The starting design is a 69-residue minibinder that lays a four-stranded sheet against its target, a bacterial GCN5-like N-acetyltransferase. Every structure and binding outcome here is computed, with nothing measured in the lab.

Target sequence: MTDDICIEWQVCGFEELTPGLLYELLKLRVDVFVVEQACAYPELDGKDQLADTRHLIGRVQDGSLAAYARILAPGVRFSDISFGRVVVAPLYRKKGLGHLLMKQILAAAGQLWPGCHITISAQTYLTAFYRSHGFVPVSDSYPEDGIDHIDMTHNPV

Starting binder: RLRDYEVEVYPLPRGRVAVVVERGGRFVAIYLVDEDGDPIVIFSDTDDFEEVEEVVREAYREYLRRVSQ

Modelled complex:
């Protein structure tokens, strides 16, 4: 949290992604969620290319992708704003970027859809992390893709 | 509880576990422990990496003892 890493944050719609950047962010997602976390599921789920989907991208000064999340418009996954694919690249995990990424997600959601609540389907073991950022559980635990999940909500930003 | 940390272990598919570390009710870190027993940090809000990783390894060893009974 006291590390002085400098991250350039960028919010892109699908049509603003170059093929190279799209490949990089998808590779990061697959390398972490499918390979590292050893969970086989269809990671490309058809929501990346929706007109209102936003790709939140954090890069270090040399251009390397350090952090990513996908923000979904109200009505896509929940009636509220949602997000997922929250990931810090392995090389940068001990630099407090999870905290910074969450601040950026909340800021972007508040700017894009003012006055809207945010609801997510979180893997249950991540509850403490999201609770530390103002999310509260609003469902019982349920299985999804073989891993327990819980719905959590955040007041409008 | 280990070294004043609150620790919880979540079993995951393929023999892996997630280890959640808090202190005084506040989030500290989440690690995955792979099938070889190696801790892999996912999120961390601490600079005390060596101490927290020792706590994660101790929690994993305790978990293993429990499941072998």
């Amino acid at each position: 949290m006291t590390d002085d890493i400098c991250i350039e944050w960028q919010v892109c719609g699908f049509e603003e992604l170059t093929p190279g950047l799209l490949y990089e962010l998808l590779k990061l997602r697959v390398d972490v969620f499918v390979v590292e976390q050893a969970c086989a599921y269809p990671e490309l789920d058809g929501k990346d290319q929706l007109a209102d989907t936003r790709h939140l991208i954090g890069r270090v000064q040399d251009g390397s992708l350090a952090a990513y999340a996908r923000i979904l418009a109200p009505g896509v996954r929940f009636s509220d704003i949602s997000f997922g694919r929250v990931v810090v690249a392995p090389l940068y995990r001990k630099k407090g970027l999870g905290h910074l990424l969450m601040k950026q997600i909340l800021a972007a959601a508040g700017q894009l859809w003012p006055g809207c609540h945010i609801t997510i389907s979180a893997q249950t073991y991540l509850t403490a992390f999201y609770r530390s950022h103002g999310f509260v559980p609003v469902s019982d635990s349920y299985p999804e893709d073989g891993i327990d999940h819980i719905d959590m909500t955040h007041n409008p930003v | 509880r280990l070294r004043d940390y609150e620790v919880e272990v979540y079993p995951l598919p393929r023999g892996r576990v997630a280890v959640v570390v808090e202190r005084g009710g506040r989030f500290v870190a989440i690690y995955l422990v792979d099938e070889d027993g190696d801790p892999i940090v996912i999120f961390s809000d601490t600079d005390d990496f060596e101490e927290v990783e020792e706590v994660v390894r101790e929690a994993y060893r305790e978990y293993l003892r429990r499941v072998s009974q």

The binder's Y10, L12, A18, V20 and I30 gather around target Y125. Its F27 rests on target A128 and F129, and its F43 sits among target V86, G98, L126 and F129. On the fourth strand, binder V41 makes a backbone hydrogen bond to target R93, while helical E53 forms a salt bridge with target K94. Each step mutates the best design so far, called the parent.

## Step 1: I42M/F43A/S44A

In the I42M/F43A/S44A variant, the binder's predicted hold on the target is weaker. All three mutations lie on the fourth strand. M42 packs against target R93, which isoleucine only grazed, and position 44 stays marginal. A43 keeps only target F129 out of the ring's former partners. Emptying that hydrophobic space is a plausible cost, though the mutations are not tested separately.

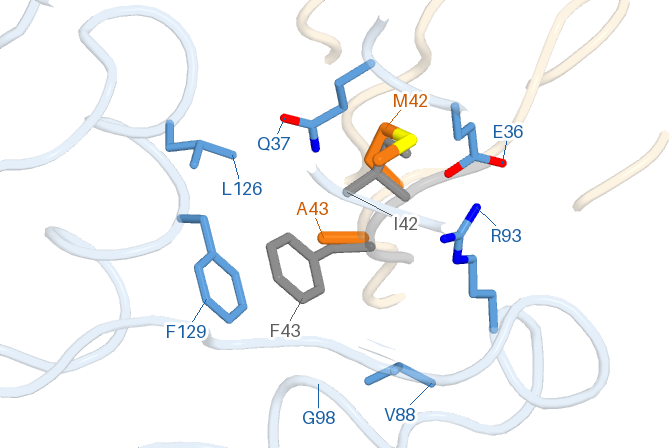
F43A and I42M near target R93, L126 and F129, with old side chains gray, new ones orange and target residues blue. These views use one predicted model apiece and draw its polar contacts as dashes; only those that persist from model to model count as bonds in the text.

## Step 2: A18Q/D47L/E53W

A18Q/D47L/E53W sends predicted binding sharply down. The model cannot place this binder reliably, so only the old contacts offer clues. Glutamine may crowd target Y125 where the small A18 fitted, and tryptophan cannot replace E53's salt bridge to target K94. Loop residue D47 only brushed the target's N-terminus.

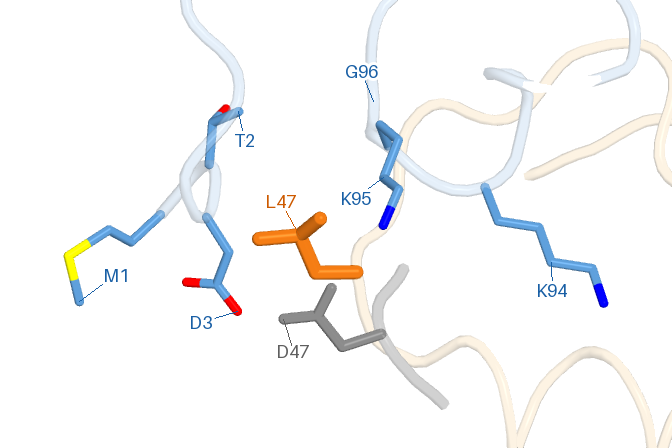
D47L near target M1, T2 and K94.

## Step 3: R1Q/I40T

The complex bearing R1Q/I40T is predicted to be tighter than the parent's. Binder position 1 has no lasting target contact either way. On the fourth strand, I40 packed against target E36, whereas T40 only skims E36 and R93. A small polar residue may suit those charged neighbors, but the contacts do not really explain the gain. Both mutations carry forward.

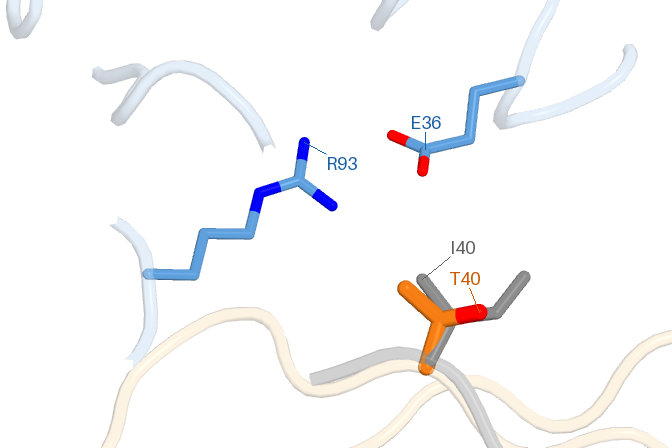
I40T beside target E36 and R93.

## Step 4: F27V/V41W

If F27V/V41W is introduced, binding is expected to weaken greatly. On the third strand, V27 still meets target A128 and F129 and adds a backbone hydrogen bond to H99. W41 keeps valine's contacts with target R93 and K94.

Elsewhere, despite a few new contacts, binder I30 loses target L126, and F43 loses both L126 and F129. The size changes may shift the sheet and loosen its hydrophobic center.

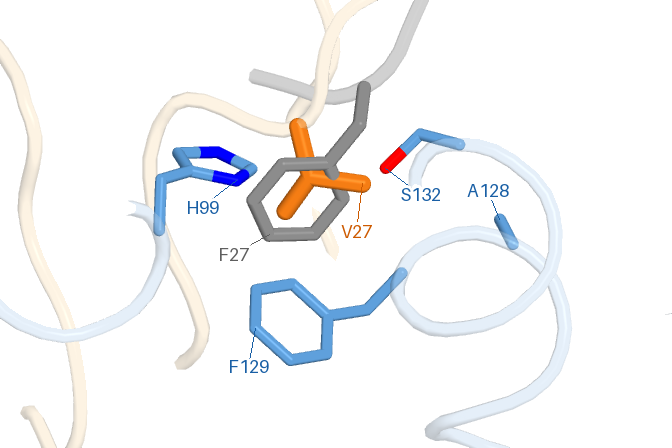
F27V near target H99, A128 and F129.

## Step 5: F27G/I42D/D45N

F27G/I42D/D45N is predicted to reduce affinity substantially. Glycine gives up the ring's packing on target A128 and F129. D42 gains a hydrogen bond to target Y125, and loop position 45 remains at the fringe of target H99. Binder Y10, V20 and I30 also lose contact with target T124, Y125 and L126, respectively. One new polar bond seems poor compensation for so much packing.

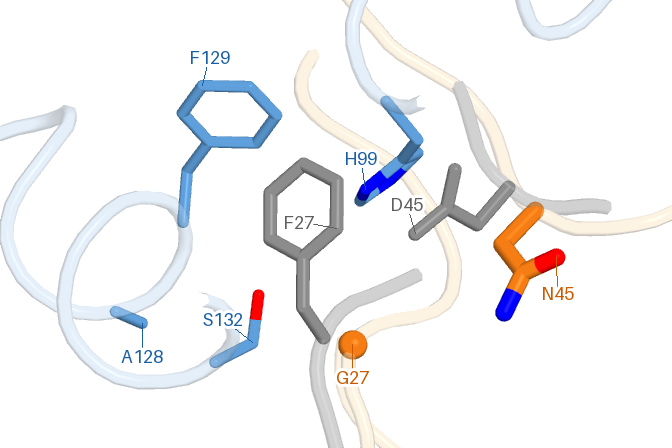
F27G and D45N near target H99, A128 and F129.

## Step 6: E22M/F43L

Checked in silico, E22M/F43L looks like a wash. On the second strand, M22 trades the parent's salt bridge with target R131 for packing on A128. L43 retains target F129 but no longer reaches V86, V88, G98 or L126. Binder I42 and S44 pick up contacts with target R93, which may offset the losses. A medium hydrophobe at 43 appears tolerable in this combination.

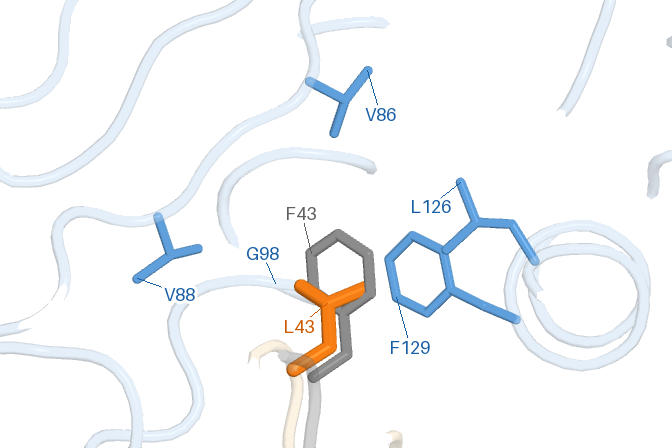
F43L among target V86, V88, L126 and F129.

## Step 7: Y10W/I30F/Y31R

With Y10W/I30F/Y31R, the modelled hold on the target is much weaker, and no dependable pose emerges. In the parent, binder Y10 and I30 both lie against target Y125, so larger rings could overfill that area. R31 also puts a positive charge where tyrosine grazed target K94. Crowding, repulsion or both could be responsible.

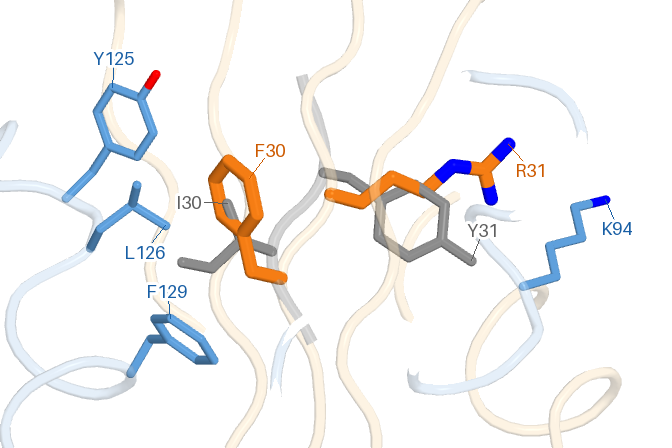
I30F and Y31R near target K94, Y125 and L126.

## Step 8: I30A/F43M

Predicted binding stays put with I30A/F43M. A30 only brushes target Y125 and L126, where isoleucine packed, and M43 keeps just target F129. As in step 6, binder S44 gains a hydrogen bond to the backbone of target R93, while L32 leaves target Q37. Position 30 apparently does not need bulk, and 43 again accepts a nonaromatic hydrophobe.

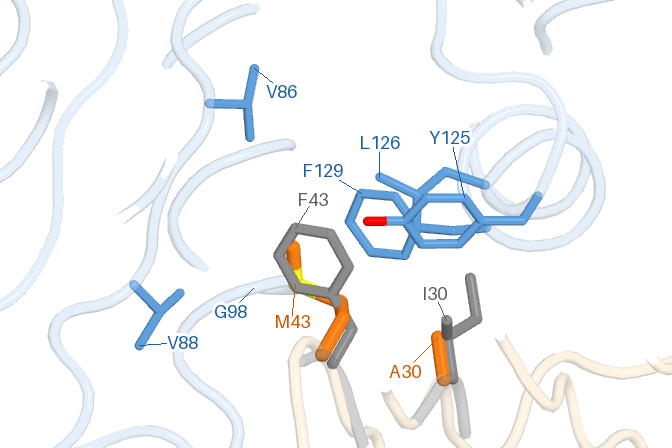
F43M and I30A near target Y125, L126 and F129.

## Step 9: R16H/I30M

The computed complex with R16H/I30M is likely looser than the parent's. On the second strand, R16 hydrogen-bonds to the backbone of target E36, while H16 packs on A38 instead. M30 touches the same target Y125 and L126 as isoleucine. The lost bond or methionine's greater length and flexibility might matter, but the contacts cannot separate them.

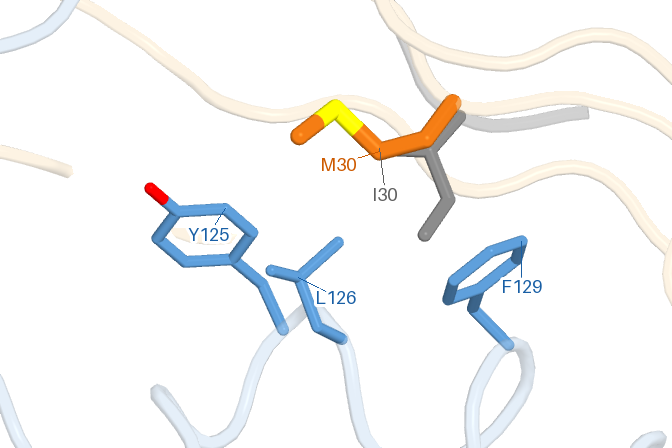
I30M beside target Y125, L126 and F129.

## Step 10: R14V/A18S/F27R

If the binder takes on R14V/A18S/F27R, binding is expected to fall steeply. No trustworthy pose is available to inspect. The mutations shorten a loop residue that lay on target A38, put a hydroxyl beside target Y125, and bring a charge to the nonpolar A128 and F129. Every replacement of binder F27 so far accompanies a large predicted drop, which suggests the ring matters, although it never changes alone.

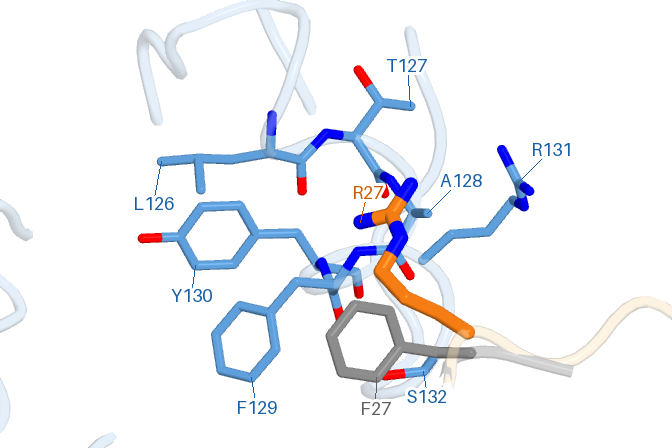
F27R, with the variant laid onto the parent's pose, near target A128, F129 and R131.

## Step 11: V41E/F43W

The model treats V41E/F43W as an affinity-reducing change. E41 keeps the backbone hydrogen bond to target R93 and adds a bond to the backbone of K94, but stops packing on R93. W43 retains most of phenylalanine's partners while losing target L126. Binder F27 gains target S132 and Y10 loses T124, perhaps because the larger ring nudges the sheet. Glutamate's weaker preference for strands could also contribute.

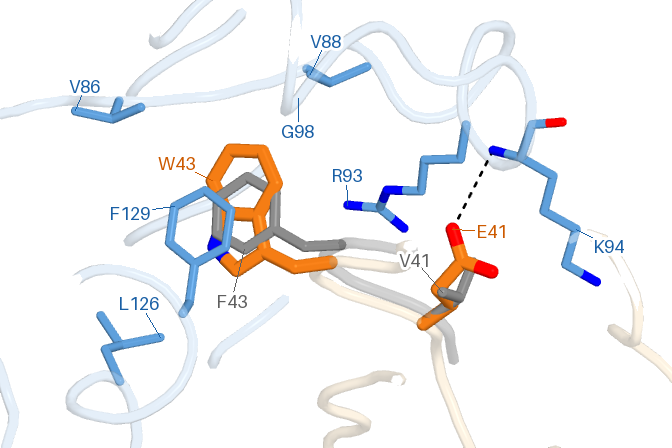
F43W and V41E near target R93, K94, L126 and F129.

## Step 12: Y10M/P13Y/Y31D

In silico, Y10M/P13Y/Y31D looks like a major downgrade, and the binder's placement becomes uncertain. Methionine removes the ring lying on target T124 and Y125. Tyrosine replaces a rigid proline that touched target I147 at the end of the first strand. D31 might seem a match for nearby target K94, but both charges tried there now appear in much poorer designs. Y31 may support the binder's own fold, though these combinations cannot establish that.

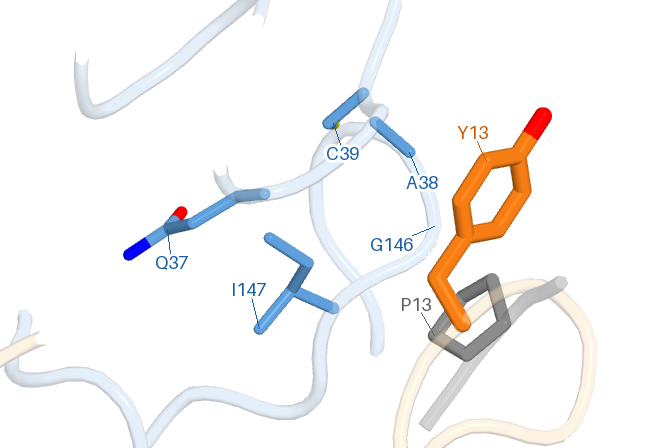
P13Y near target A38, G146 and I147.

## Step 13: T40W/S44Q

In the T40W/S44Q variant, the predicted hold is weaker. Neither larger side chain finds real packing: W40 just skims target E36, and Q44 grazes target R93, K94 and G96. Meanwhile, the binder's helical F49 loses target K94. Extra bulk along the fourth strand seems to disturb its surroundings without adding much.

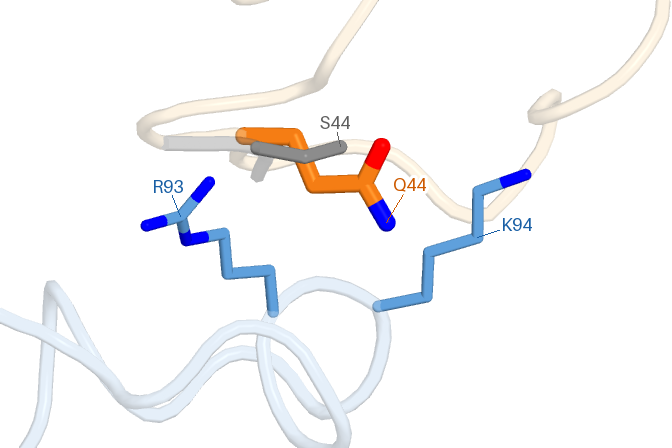
S44Q beside target R93 and K94.

## Step 14: R16M/I30V

With R16M/I30V, predicted binding goes up. M16 exchanges arginine's hydrogen bond to the target E36 backbone for packing on Q37. That bond is therefore dispensable here, and its loss is a doubtful explanation for step 9. V30 keeps target Y125 and L126 with a smaller, strand-friendly side chain. This fits a snug site, since alanine is tolerated while methionine and phenylalanine appear in poorer designs. The pair joins the parent, with the credit unresolved.

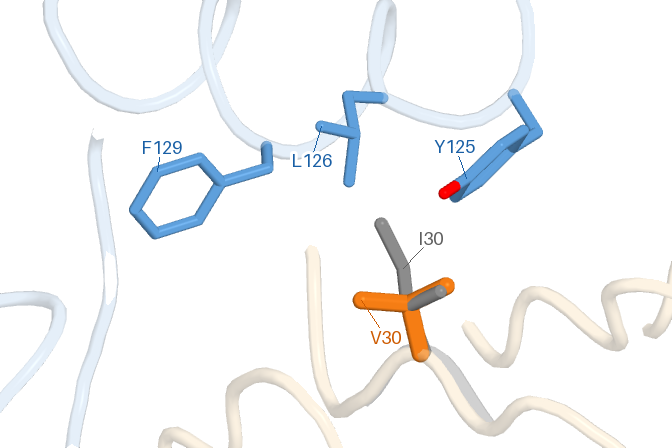
I30V against target Y125 and L126, with F129 nearby.

## Step 15: Y10F/V20S/D34T

The complex bearing Y10F/V20S/D34T is likely tighter than the parent's, according to the model. F10 preserves ring packing on target T124 and Y125, so the hydroxyl seems unnecessary. S20 only brushes target Y125, where valine packed, and neighboring binder E22 now rests on target A128. Position 34 makes no lasting target contact before or after. Trimming around Y125 may let the sheet settle better, though no single mutation can claim the gain. All three carry forward.

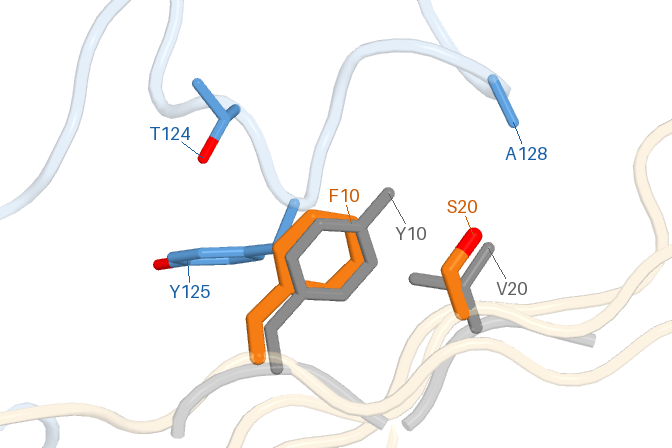
Y10F and V20S near target T124, Y125 and A128.

## Step 16: A18G/E22Q

If A18G/E22Q is introduced, binding is expected to stay about the same. G18 gives up most of alanine's contact with target Y125, Q22 packs on target A128 as glutamate did, and binder L32 gains target E36. Position 22 seems not to need its charge, and 18 tolerates shrinking. The parent is retained.

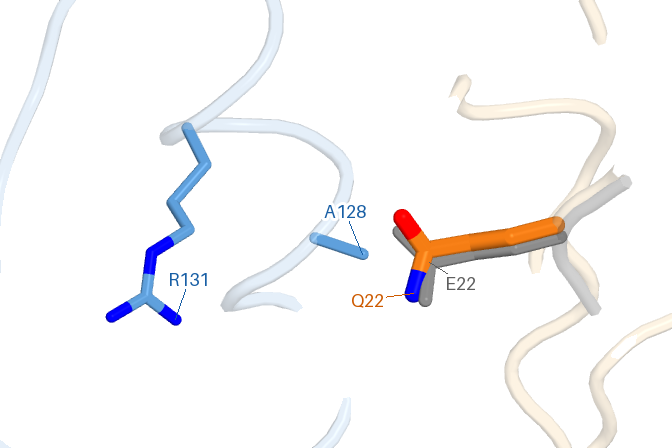
E22Q near target A128 and R131.

## What the target wants

The best design comes from step 15. It carries R1Q/Y10F/R16M/V20S/I30V/D34T/I40T, has a confidently modelled interface, and is predicted to bind far better than the start.

Final binder: QLRDYEVEVFPLPRGMVAVSVERGGRFVAVYLVTEDGDPTVIFSDTDDFEEVEEVVREAYREYLRRVSQ

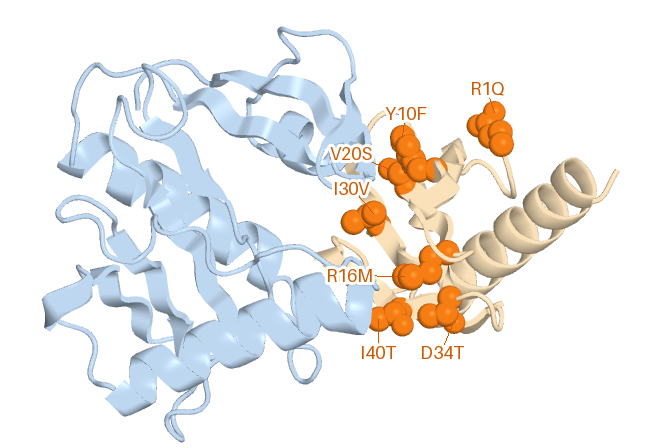
The whole final complex, with the target pale blue, the binder pale orange and side chains that differ from the start shown as orange spheres.

The predictions favor a close, mostly hydrophobic fit around target Y125, L126, A128 and F129. On the binder, that means a phenylalanine-sized ring at 10, leucine at 12, small residues at 18 and 20, and valine at 30. Keep F27 against target A128 and F129, and a substantial hydrophobe at 43, where phenylalanine reaches widely and leucine or methionine is tolerated.

Around that center, the favored design places binder R14 on target A38, and M16 and L32 on target Q37. It keeps compact residues at 40 and 44, V41's backbone bond to target R93, and F49 and E53 against target K94.

Because the mutations come in groups, the warnings are inferences too. The predictions argue against enlarging binder positions 10, 18, 30, 40 or 41, replacing F27, charging position 31, and giving up central packing for an extra hydrogen bond.